# Design review: an antibody Fv against a thioredoxin family protein

The target was a thioredoxin family protein from Actinomycetota, possibly one domain of a longer chain. Proteins of this family commonly carry out thiol-disulfide chemistry.

Target sequence: MRIDLLHVADCPNLVVSRDRVVMALGRAGAAATVHEREVTTPEEAERSGMSGSPTILIDGLDPFRGAGPSLTCRLYRSGDTVEGAPPLDALIEAFTR

The binder was an antibody Fv, written as VH and VL; residues are numbered sequentially along each chain.

Starting binder: VH: EVQLQESGPGLVKPSETLSLTCTVSGDSIKFADWNWIRQPPGRALEWMGYIFLKRYTQYSLSLRSRITISRDTSKNQYSLRLSSVTAADTAMYYCALLIFGGILSDYWGQGTTVTVSS VL: DIVLTQSPSSLSASVGDRVTITCRASESISDAFNDYLHWFQQKPGKAPKLLIYLDDLLASGVPSRFSGSGSGTDFTLTISSLQPEDFATYYCQQYFDGRYTFGQGTKLEIK

Modelled complex:
Amino acid sequence: MRIDLLHVADCPNLVVSRDRVVMALGRAGAAATVHEREVTTPEEAERSGMSGSPTILIDGLDPFRGAGPSLTCRLYRSGDTVEGAPPLDALIEAFTR
Amino acid sequence: EVQLQESGPGLVKPSETLSLTCTVSGDSIKFADWNWIRQPPGRALEWMGYIFLKRYTQYSLSLRSRITISRDTSKNQYSLRLSSVTAADTAMYYCALLIFGGILSDYWGQGTTVTVSS
Amino acid sequence: DIVLTQSPSSLSASVGDRVTITCRASESISDAFNDYLHWFQQKPGKAPKLLIYLDDLLASGVPSRFSGSGSGTDFTLTISSLQPEDFATYYCQQYFDGRYTFGQGTKLEIK
């Protein structure tokens, strides 16, 4: 499968997100090619499907059904906590499907 | 702690450009939406736009043809330019930051009134 | 364009009352993780202050008498027992489409 990690330049959540994608692929036992893509304009966000930085696509589809196109921080809520990176458990579930 | 202050002319003539600067003081601004929000007298808040990560901008659809938000390269400052103003642009103008660090925090300036009048 | 409509536009209430204010979005503002609806309080002559973010998370220092609920298009701010300092104008705000859009406001006055 193909994974795209969409982000803006200097996104502070990119390193954590990359590390989690790698970890989740290992835990799911999934083979994938991972492509990081920088998005710089609102028009690029619309075309790419980036719903805030970072956004994960699996074979071109957002497994989390992101909001509309955005160049700002994407928030990932789990219970009473909110992060700027996809939770590891959510990624494992998405990759196990 | 973060503090914001708006500065700029309080009176602008119709058809000219409104220019405001927000000076941000305190600790480093890590990951924040740097907003301009206005409020006409006795009316609702209107979000105008933001700059994110010093370079990425988003604007309200109604203002997008007339607005520019930019970051000063020298300091923790950002600015608003609104071209071709009319009396409808008379308002209190706020700069505001939304900062995420596990909890969403907001910081606002005191606001500055801009009147568009001949 | 996502439009937020608040109800009522104004109301009068007494200290100790329970108050509810609604916000309706013209389309869903929820995704898999979040309901993208914030509530702000604004007192006369002052800048707004965040009360609740992402539907029901209280901002730092906000009293527990404030609560939020809802999902999709329909959201509610509740104040369980009004205090004198709660008389203000309340705004909902969405951030679903990468643009912050405010509702028209609800003015809460002392009866």

The structures and the outcomes below are all computed, read from a model's own scoring of the interface; nothing was measured.

The site was built mostly from target loops: V8 to P12, F64 to L75, and G79 with D80. Strand residues R77, T81 and V82 lay alongside. It offered greasy patches around L71, C73 and L75, exposed backbone from F64 to G68, and a positive charge at R77. In the starting model, VH covered V8, L71, T72 and C73, while VL covered F64 to G68, L75 and R77. Each mutant below was compared with the template, meaning the best design up to that point.

## 1. VH S28F, VH G102K and VL F96Y

The binder bearing VH S28F, VH G102K and VL F96Y was predicted to outperform the template. VH 28 touched no target residue before or after. VH G102 had only grazed target V82, whereas K102 paired with it backbone to backbone. VL Y96 kept the packing on target A67 and the backbone pairing with G68. The new backbone pairing may have helped, but the three mutations were not separated. All three joined the template.

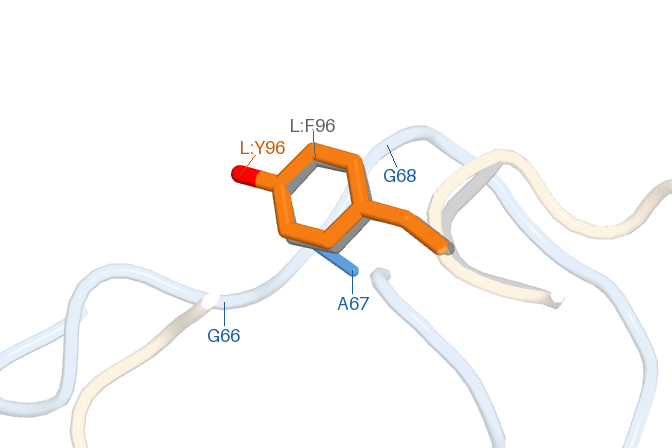
VL F96Y beside target residues G66, A67 and G68, with the old side chain in gray, the new one in orange and the target in blue. In every panel, a dashed line is a polar contact in that particular model; the text counts only contacts that most of the models share.

## 2. VL D31N and VL L54F

Think of VL D31N with VL L54F as a large predicted downgrade to binding. In the template, VL D31 lay against target G66, and VL L54 packed on L75 and V82 while its backbone bonded to R77. The mutant gave no reliable model of the complex, so the contacts cannot say which mutation did the harm. The template stood.

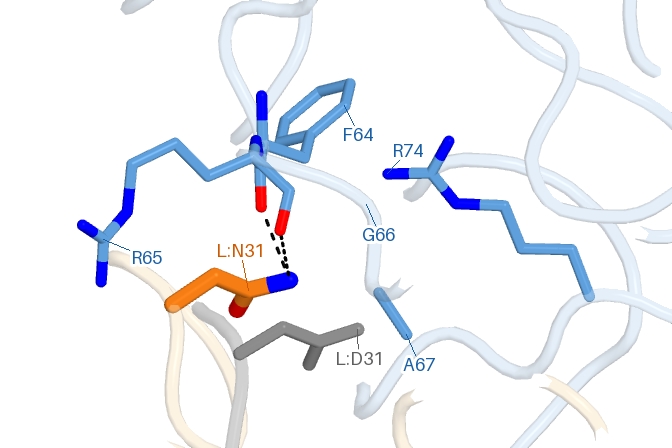
VL D31N near target residues F64, R65, G66, A67 and R74.

## 3. VL L57I

As a result of VL L57I, predicted affinity toward the target was lost. Both L57 and I57 packed on target R77 and D80, so the direct contacts barely changed. Elsewhere, VL N34 no longer packed on target L75. Branching nearer the backbone may have made isoleucine fit less well, though the contacts do not show this. The template was kept.

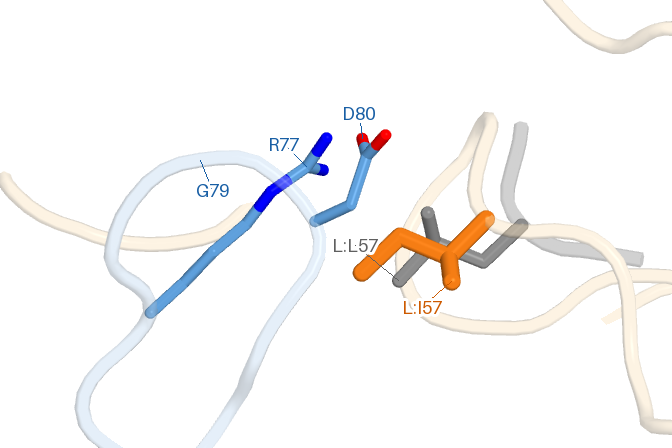
VL L57I beside target residues R77, G79 and D80.

## 4. VH D106Y and VL Y95F

Against the template, VH D106Y with VL Y95F was predicted to leave a much better binder. VH 106 met no target residue in either form. VL Y95 had hydrogen-bonded to target T72 and packed on it; F95 gave that up and packed on L75 instead. A purely nonpolar ring plausibly suits leucine, but the pair was tested together. A salt bridge from VH R55 to target E38 also appeared. Both mutations entered the template.

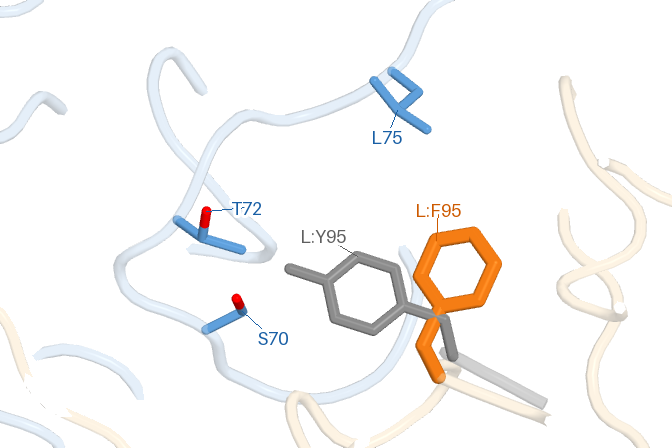
VL Y95F beside target residues S70, T72 and L75.

## 5. VH L104F, VL D31M and VL A32W

Evaluated VH L104F, VL D31M and VL A32W. This binder was predicted to bind far more weakly than the template. VH L104 had only grazed target L75, while VL D31 hydrogen-bonded to the backbone of A67 and VL A32 packed on F64. No dependable complex was modelled for the mutant. Tryptophan is far bulkier than alanine and methionine cannot replace aspartate's hydrogen bond, so either could have contributed. None was carried forward.

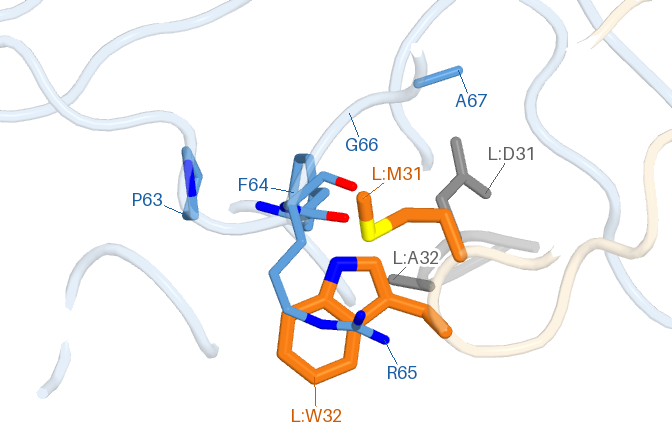
VL A32W and VL D31M, laid onto the earlier design's pose, near target residues P63, F64, R65, G66 and A67.

## 6. VH F52R, VL A32G and VL N34D

The binder bearing VH F52R, VL A32G and VL N34D was predicted to underperform the template by a wide margin. VH F52 had packed on target L71, T72 and C73. VL A32 had packed on F64, and VL N34 had hydrogen-bonded to the backbone of L75. Again the model of the mutant was too uncertain to read contacts from. Putting a charged arginine in a largely nonpolar patch is a plausible cost, but the mutations cannot be told apart. The template remained.

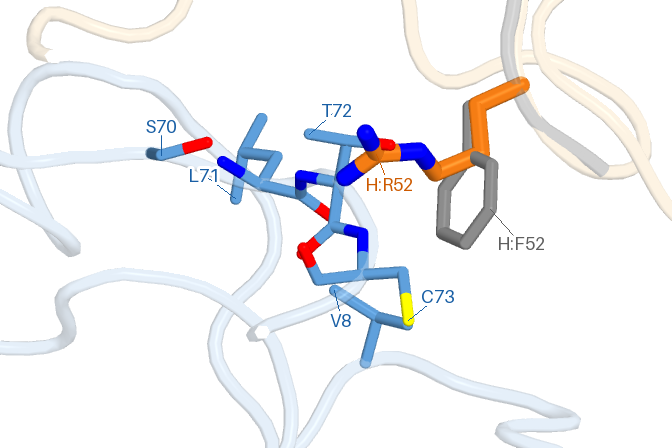
VH F52R, laid onto the earlier design's pose, near target residues V8, S70, L71, T72 and C73.

## 7. VH Y56I and VH K102F

Think of VH Y56I with VH K102F as a neutral edit for predicted binding. VH Y56 had packed on target V8, A9, T40 and L71 and hydrogen-bonded to the backbone of A9; I56 kept only V8 and L71. VH F102 held the backbone pairing with V82, which does not depend on the side chain. A new salt bridge from VH K54 to target D10 may have offset some losses, including the one between VH R55 and E38. The template was unchanged.

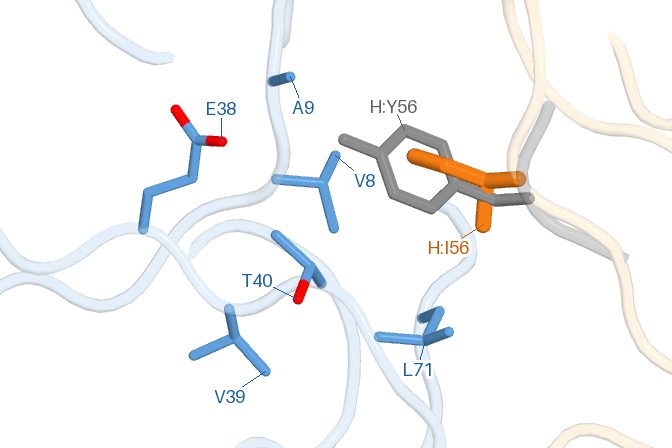
VH Y56I beside target residues V8, A9, E38, V39, T40 and L71.

## 8. VH F100R

As a result of VH F100R, predicted affinity toward the target was lost. F100 had packed on target C73 and L75. R100 still packed on L75 and gained hydrogen bonds to T72 and the backbone of C73. Yet VH F31 came away from C73, VH D33 lost its hydrogen bond to T72, and VH K102 lost its backbone pairing with V82. The new polar contacts apparently did not repay the loss of an aromatic ring. The mutation was dropped.

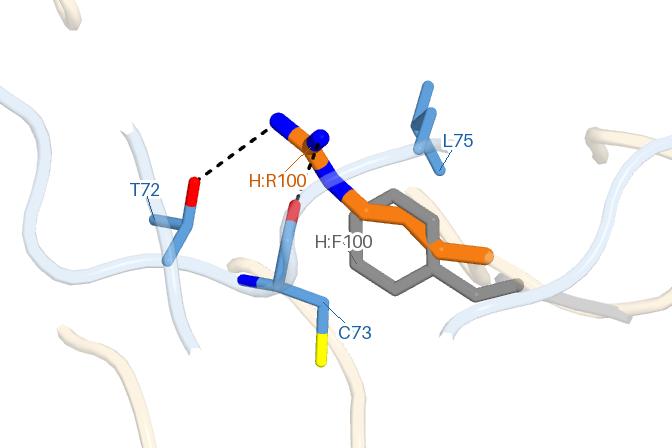
VH F100R beside target residues T72, C73 and L75.

## 9. VH D33I and VH F100K

Against the template, VH D33I with VH F100K was predicted to leave a poorer binder. VH D33 had hydrogen-bonded to target T72; I33 could only pack on it. VH K100 kept L75 but lost C73, which VH F31 also released. Isoleucine has no polar group to satisfy the threonine, and lysine lacks an aromatic face, so both changes may have cost something. Neither was kept.

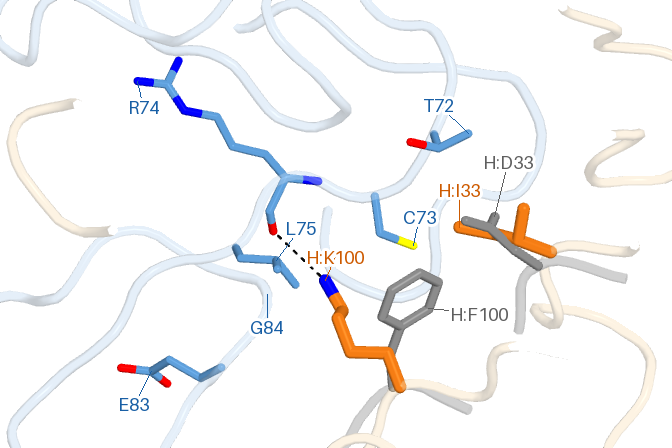
VH F100K and VH D33I near target residues T72, C73, R74, L75, E83 and G84.

## 10. VL D31Y and VL Y36A

Evaluated VL D31Y and VL Y36A. This binder was predicted to bind far more weakly than the template. VL Y31 packed on target G66 and A67 but lost D31's hydrogen bond to the backbone of A67. VL Y36 had packed on A67, and A36 reached nothing. VL F33 and VL N34 also lost packing, on P87 and L75. Alanine probably left a gap, though the mutations were not separated. The template stayed.

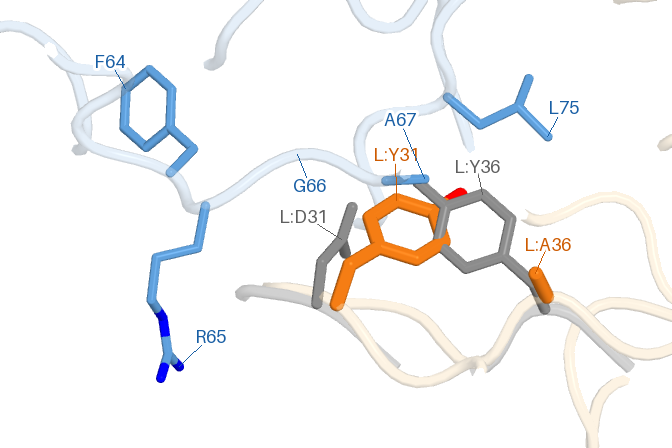
VL D31Y and VL Y36A near target residues F64, R65, G66, A67 and L75.

## 11. VL Y36F and VL D56E

The binder bearing VL Y36F and VL D56E was predicted to underperform the template. VL F36 still packed on target A67, and VL E56 still formed the salt bridge with R77. The losses lay elsewhere: VH R55 to E38, VL D31 to the backbone of A67, and VL N34 on L75. The direct contacts therefore do not explain the result. Neither mutation was adopted.

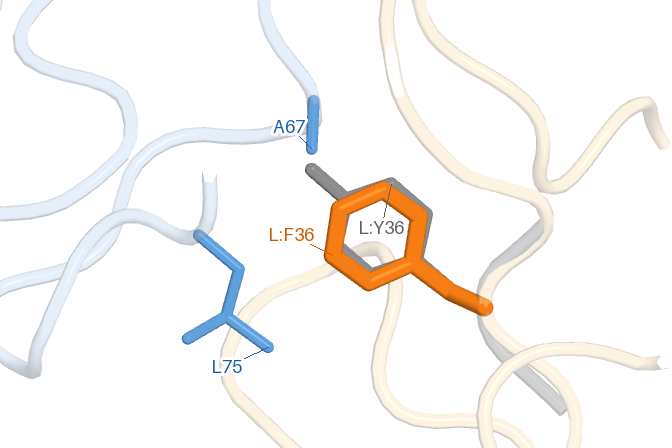
VL Y36F beside target residues A67 and L75.

## 12. VL Y36L

Think of VL Y36L as a predicted upgrade to binding. L36 merely grazed target A67, where Y36 had packed. Meanwhile VL A32 paired backbone to backbone with F64, VL F33 packed on A90 and VL L54 packed on V82. The VH R55 bridge to E38 and the VL D31 hydrogen bond to A67 disappeared. The benefit may have come through these neighbors, since the contact at 36 itself weakened. L36 joined the template.

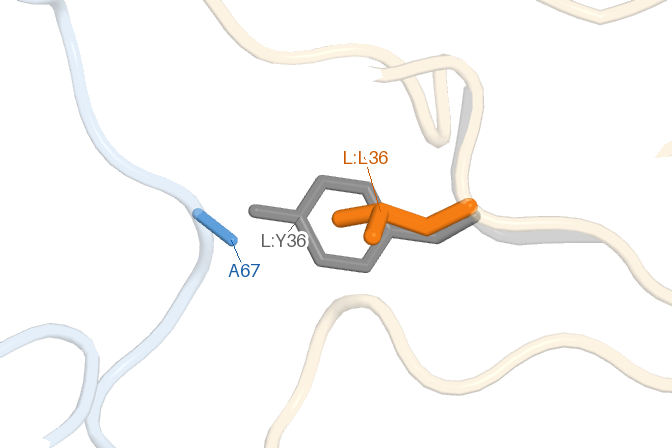
VL Y36L beside target residue A67.

## 13. VH Y56G

As a result of VH Y56G, predicted affinity toward the target was neither gained nor lost. Y56 had packed on target V8, T40 and L71 and hydrogen-bonded to the backbone of A9; G56 only grazed L71. Neighbors filled in: VH F52 packed on V8, VH L53 on P12, and VH Q58 hydrogen-bonded to the backbone of L71. That may have compensated for the missing ring. The template was retained.

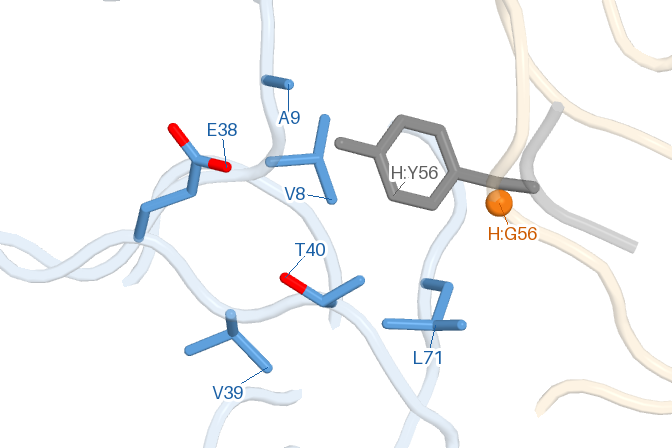
VH Y56G beside target residues V8, A9, E38, V39, T40 and L71.

## 14. VH I29S, VH F100R and VL A32S

Against the template, VH I29S, VH F100R and VL A32S were together predicted to leave a far poorer binder. VH 29 touched no target residue in either form. VH R100 lost the packing on target C73, and with it went the contacts of VH F31 with C73 and VH D33 with T72. VL S32 shifted its backbone pairing from F64 to R65 and added a side-chain hydrogen bond there. Losing the aromatic ring at VH 100 was a likely cost, but not a separable one. All three were set aside.

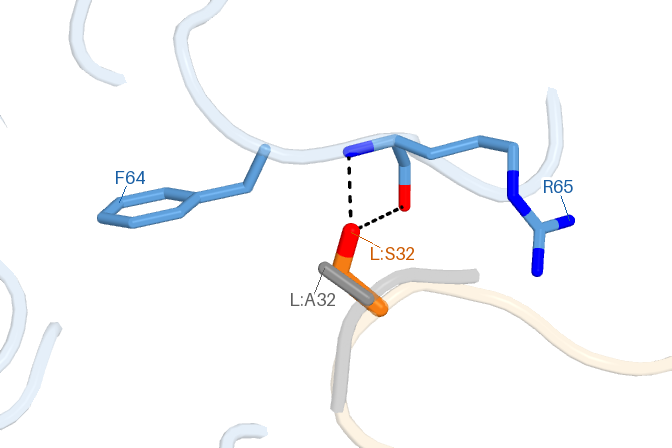
VL A32S beside target residues F64 and R65.

## 15. VH D33A and VL A59Q

Evaluated VH D33A and VL A59Q. This binder was predicted to bind more weakly than the template. VH D33 had hydrogen-bonded to target T72, and A33 made no contact. VL 59 touched nothing before or after. VL Y100 took up a hydrogen bond to T72, but VL F33 and VL L54 lost packing on A90 and V82. Removing the polar group at VH 33 is the likelier cause. The template held.

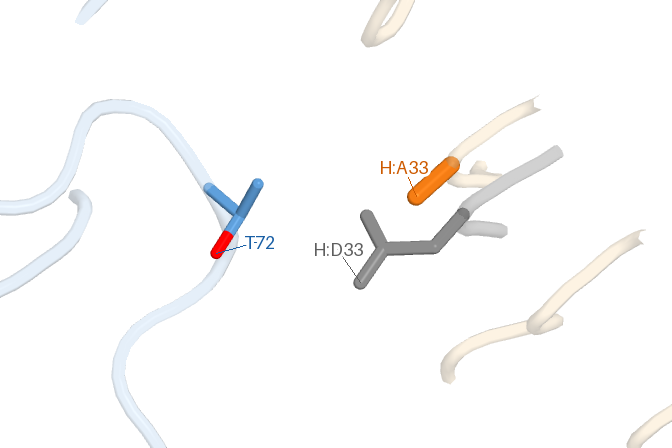
VH D33A beside target residue T72.

## 16. VL F95E

The binder bearing VL F95E was predicted to underperform the template. F95 had packed on target L75; E95 only grazed it. VL N34 gained a hydrogen bond to the backbone of R77, evidently too little to compensate. A charged side chain is a poor partner for leucine, which probably explains the loss. F95 stayed in the template.

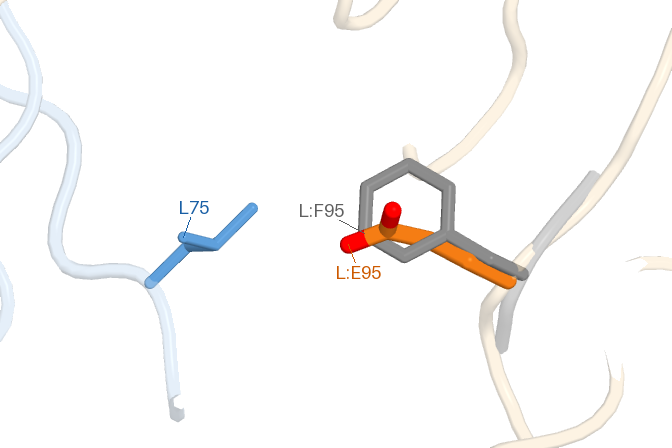
VL F95E beside target residue L75.

## 17. VH F100R, VH L104I and VL D97S

Think of VH F100R, VH L104I and VL D97S as a large predicted downgrade to binding. VH R100 hydrogen-bonded to the backbone of target C73 but no longer packed on it, and the contacts of VH F31 with C73 and VH D33 with T72 were lost again. VH I104 grazed L75 just as L104 had. VL D97 had grazed G68 and P69, and S97 only P69. The charge at VH 100 is the likeliest culprit, though not an isolated one. The template was untouched.

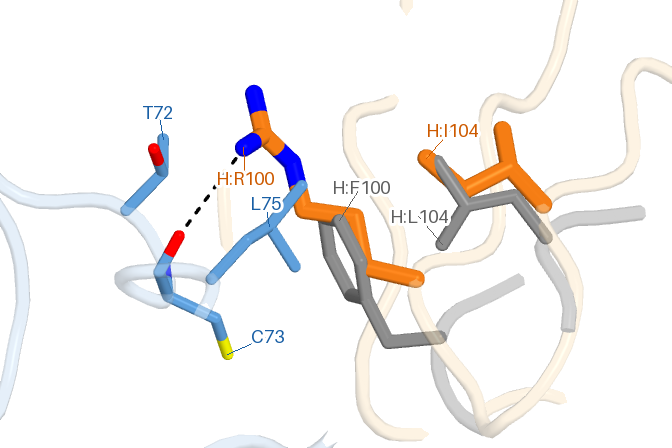
VH F100R and VH L104I beside target residues T72, C73 and L75.

## 18. VL A32P and VL D56E

As a result of VL A32P with VL D56E, much of the predicted affinity toward the target was lost. VL A32 had paired backbone to backbone with target F64; P32 packed on F64 and R65 without that pairing. VL E56 kept the salt bridge with R77, but the backbone bond from VL L54 to R77 vanished. Proline has no backbone NH to offer, which may have mattered here. Neither mutation was taken up.

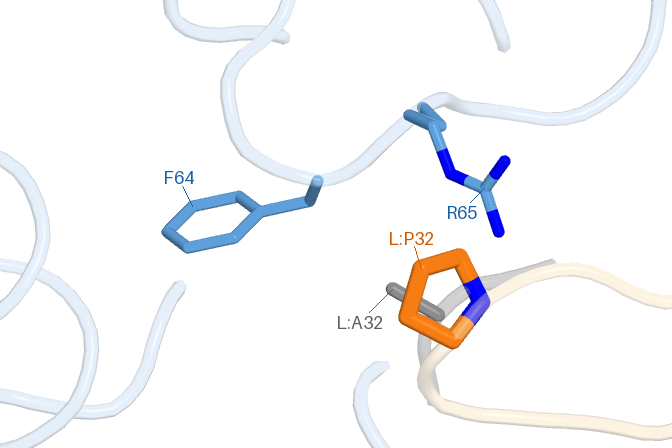
VL A32P beside target residues F64 and R65.

## The final design

The best design was the template that emerged from mutant 12. It carried VH S28F, G102K and D106Y with VL Y36L, Y95F and F96Y, and was predicted to be far better than the starting binder.

Final binder: VH: EVQLQESGPGLVKPSETLSLTCTVSGDFIKFADWNWIRQPPGRALEWMGYIFLKRYTQYSLSLRSRITISRDTSKNQYSLRLSSVTAADTAMYYCALLIFGKILSYYWGQGTTVTVSS VL: DIVLTQSPSSLSASVGDRVTITCRASESISDAFNDLLHWFQQKPGKAPKLLIYLDDLLASGVPSRFSGSGSGTDFTLTISSLQPEDFATYYCQQFYDGRYTFGQGTKLEIK

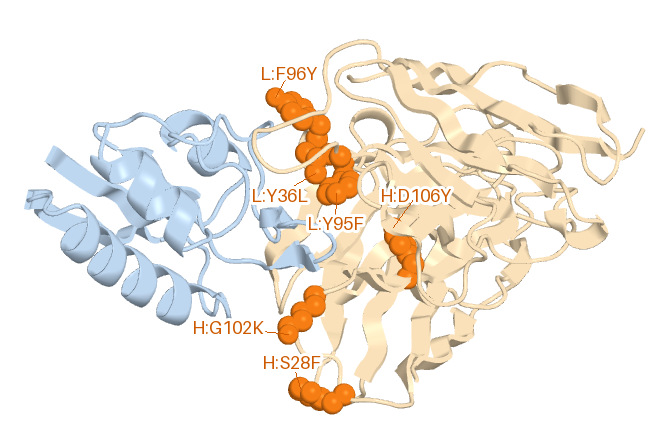
The whole final complex, with the target in pale blue, the binder in pale orange and the side chains that differ from the start as orange spheres.

## What this target wants from a binder

The predictions favor an aromatic, uncharged residue at VH 100, against target C73 and L75. Arginine there was costly even alone, and lysine did no better in company. Beside it, VH D33 appears to earn its place by hydrogen-bonding to T72: isoleucine and alanine both came with losses, though never tested alone. VH F52 covers L71, T72 and C73, and arginine there is best avoided, on the weaker evidence of a combined mutant.

On VL, position 95 favors a nonpolar ring facing L75; glutamate alone was worse. Position 36 favors leucine, for reasons the contacts only partly show. Position 57 favors leucine over isoleucine. Alanine at VL 32 looks worth keeping beside F64, since tryptophan, glycine, serine and proline all appeared in much weaker mutants, always with other mutations. The same caution applies to VL D31, near G66 and A67. At VL D56, facing R77, glutamate kept the salt bridge but brought no gain in either combination.

VH 56 is the freer position: glycine cost nothing by prediction, and isoleucine was neutral alongside a second mutation. VH 102 pairs with V82 through its backbone, so its side chain may also have some latitude. Overall, the predictions favor nonpolar side chains over C73 and L75, a hydrogen-bonding partner for T72, a negative charge near R77, and no new charges in the greasy center.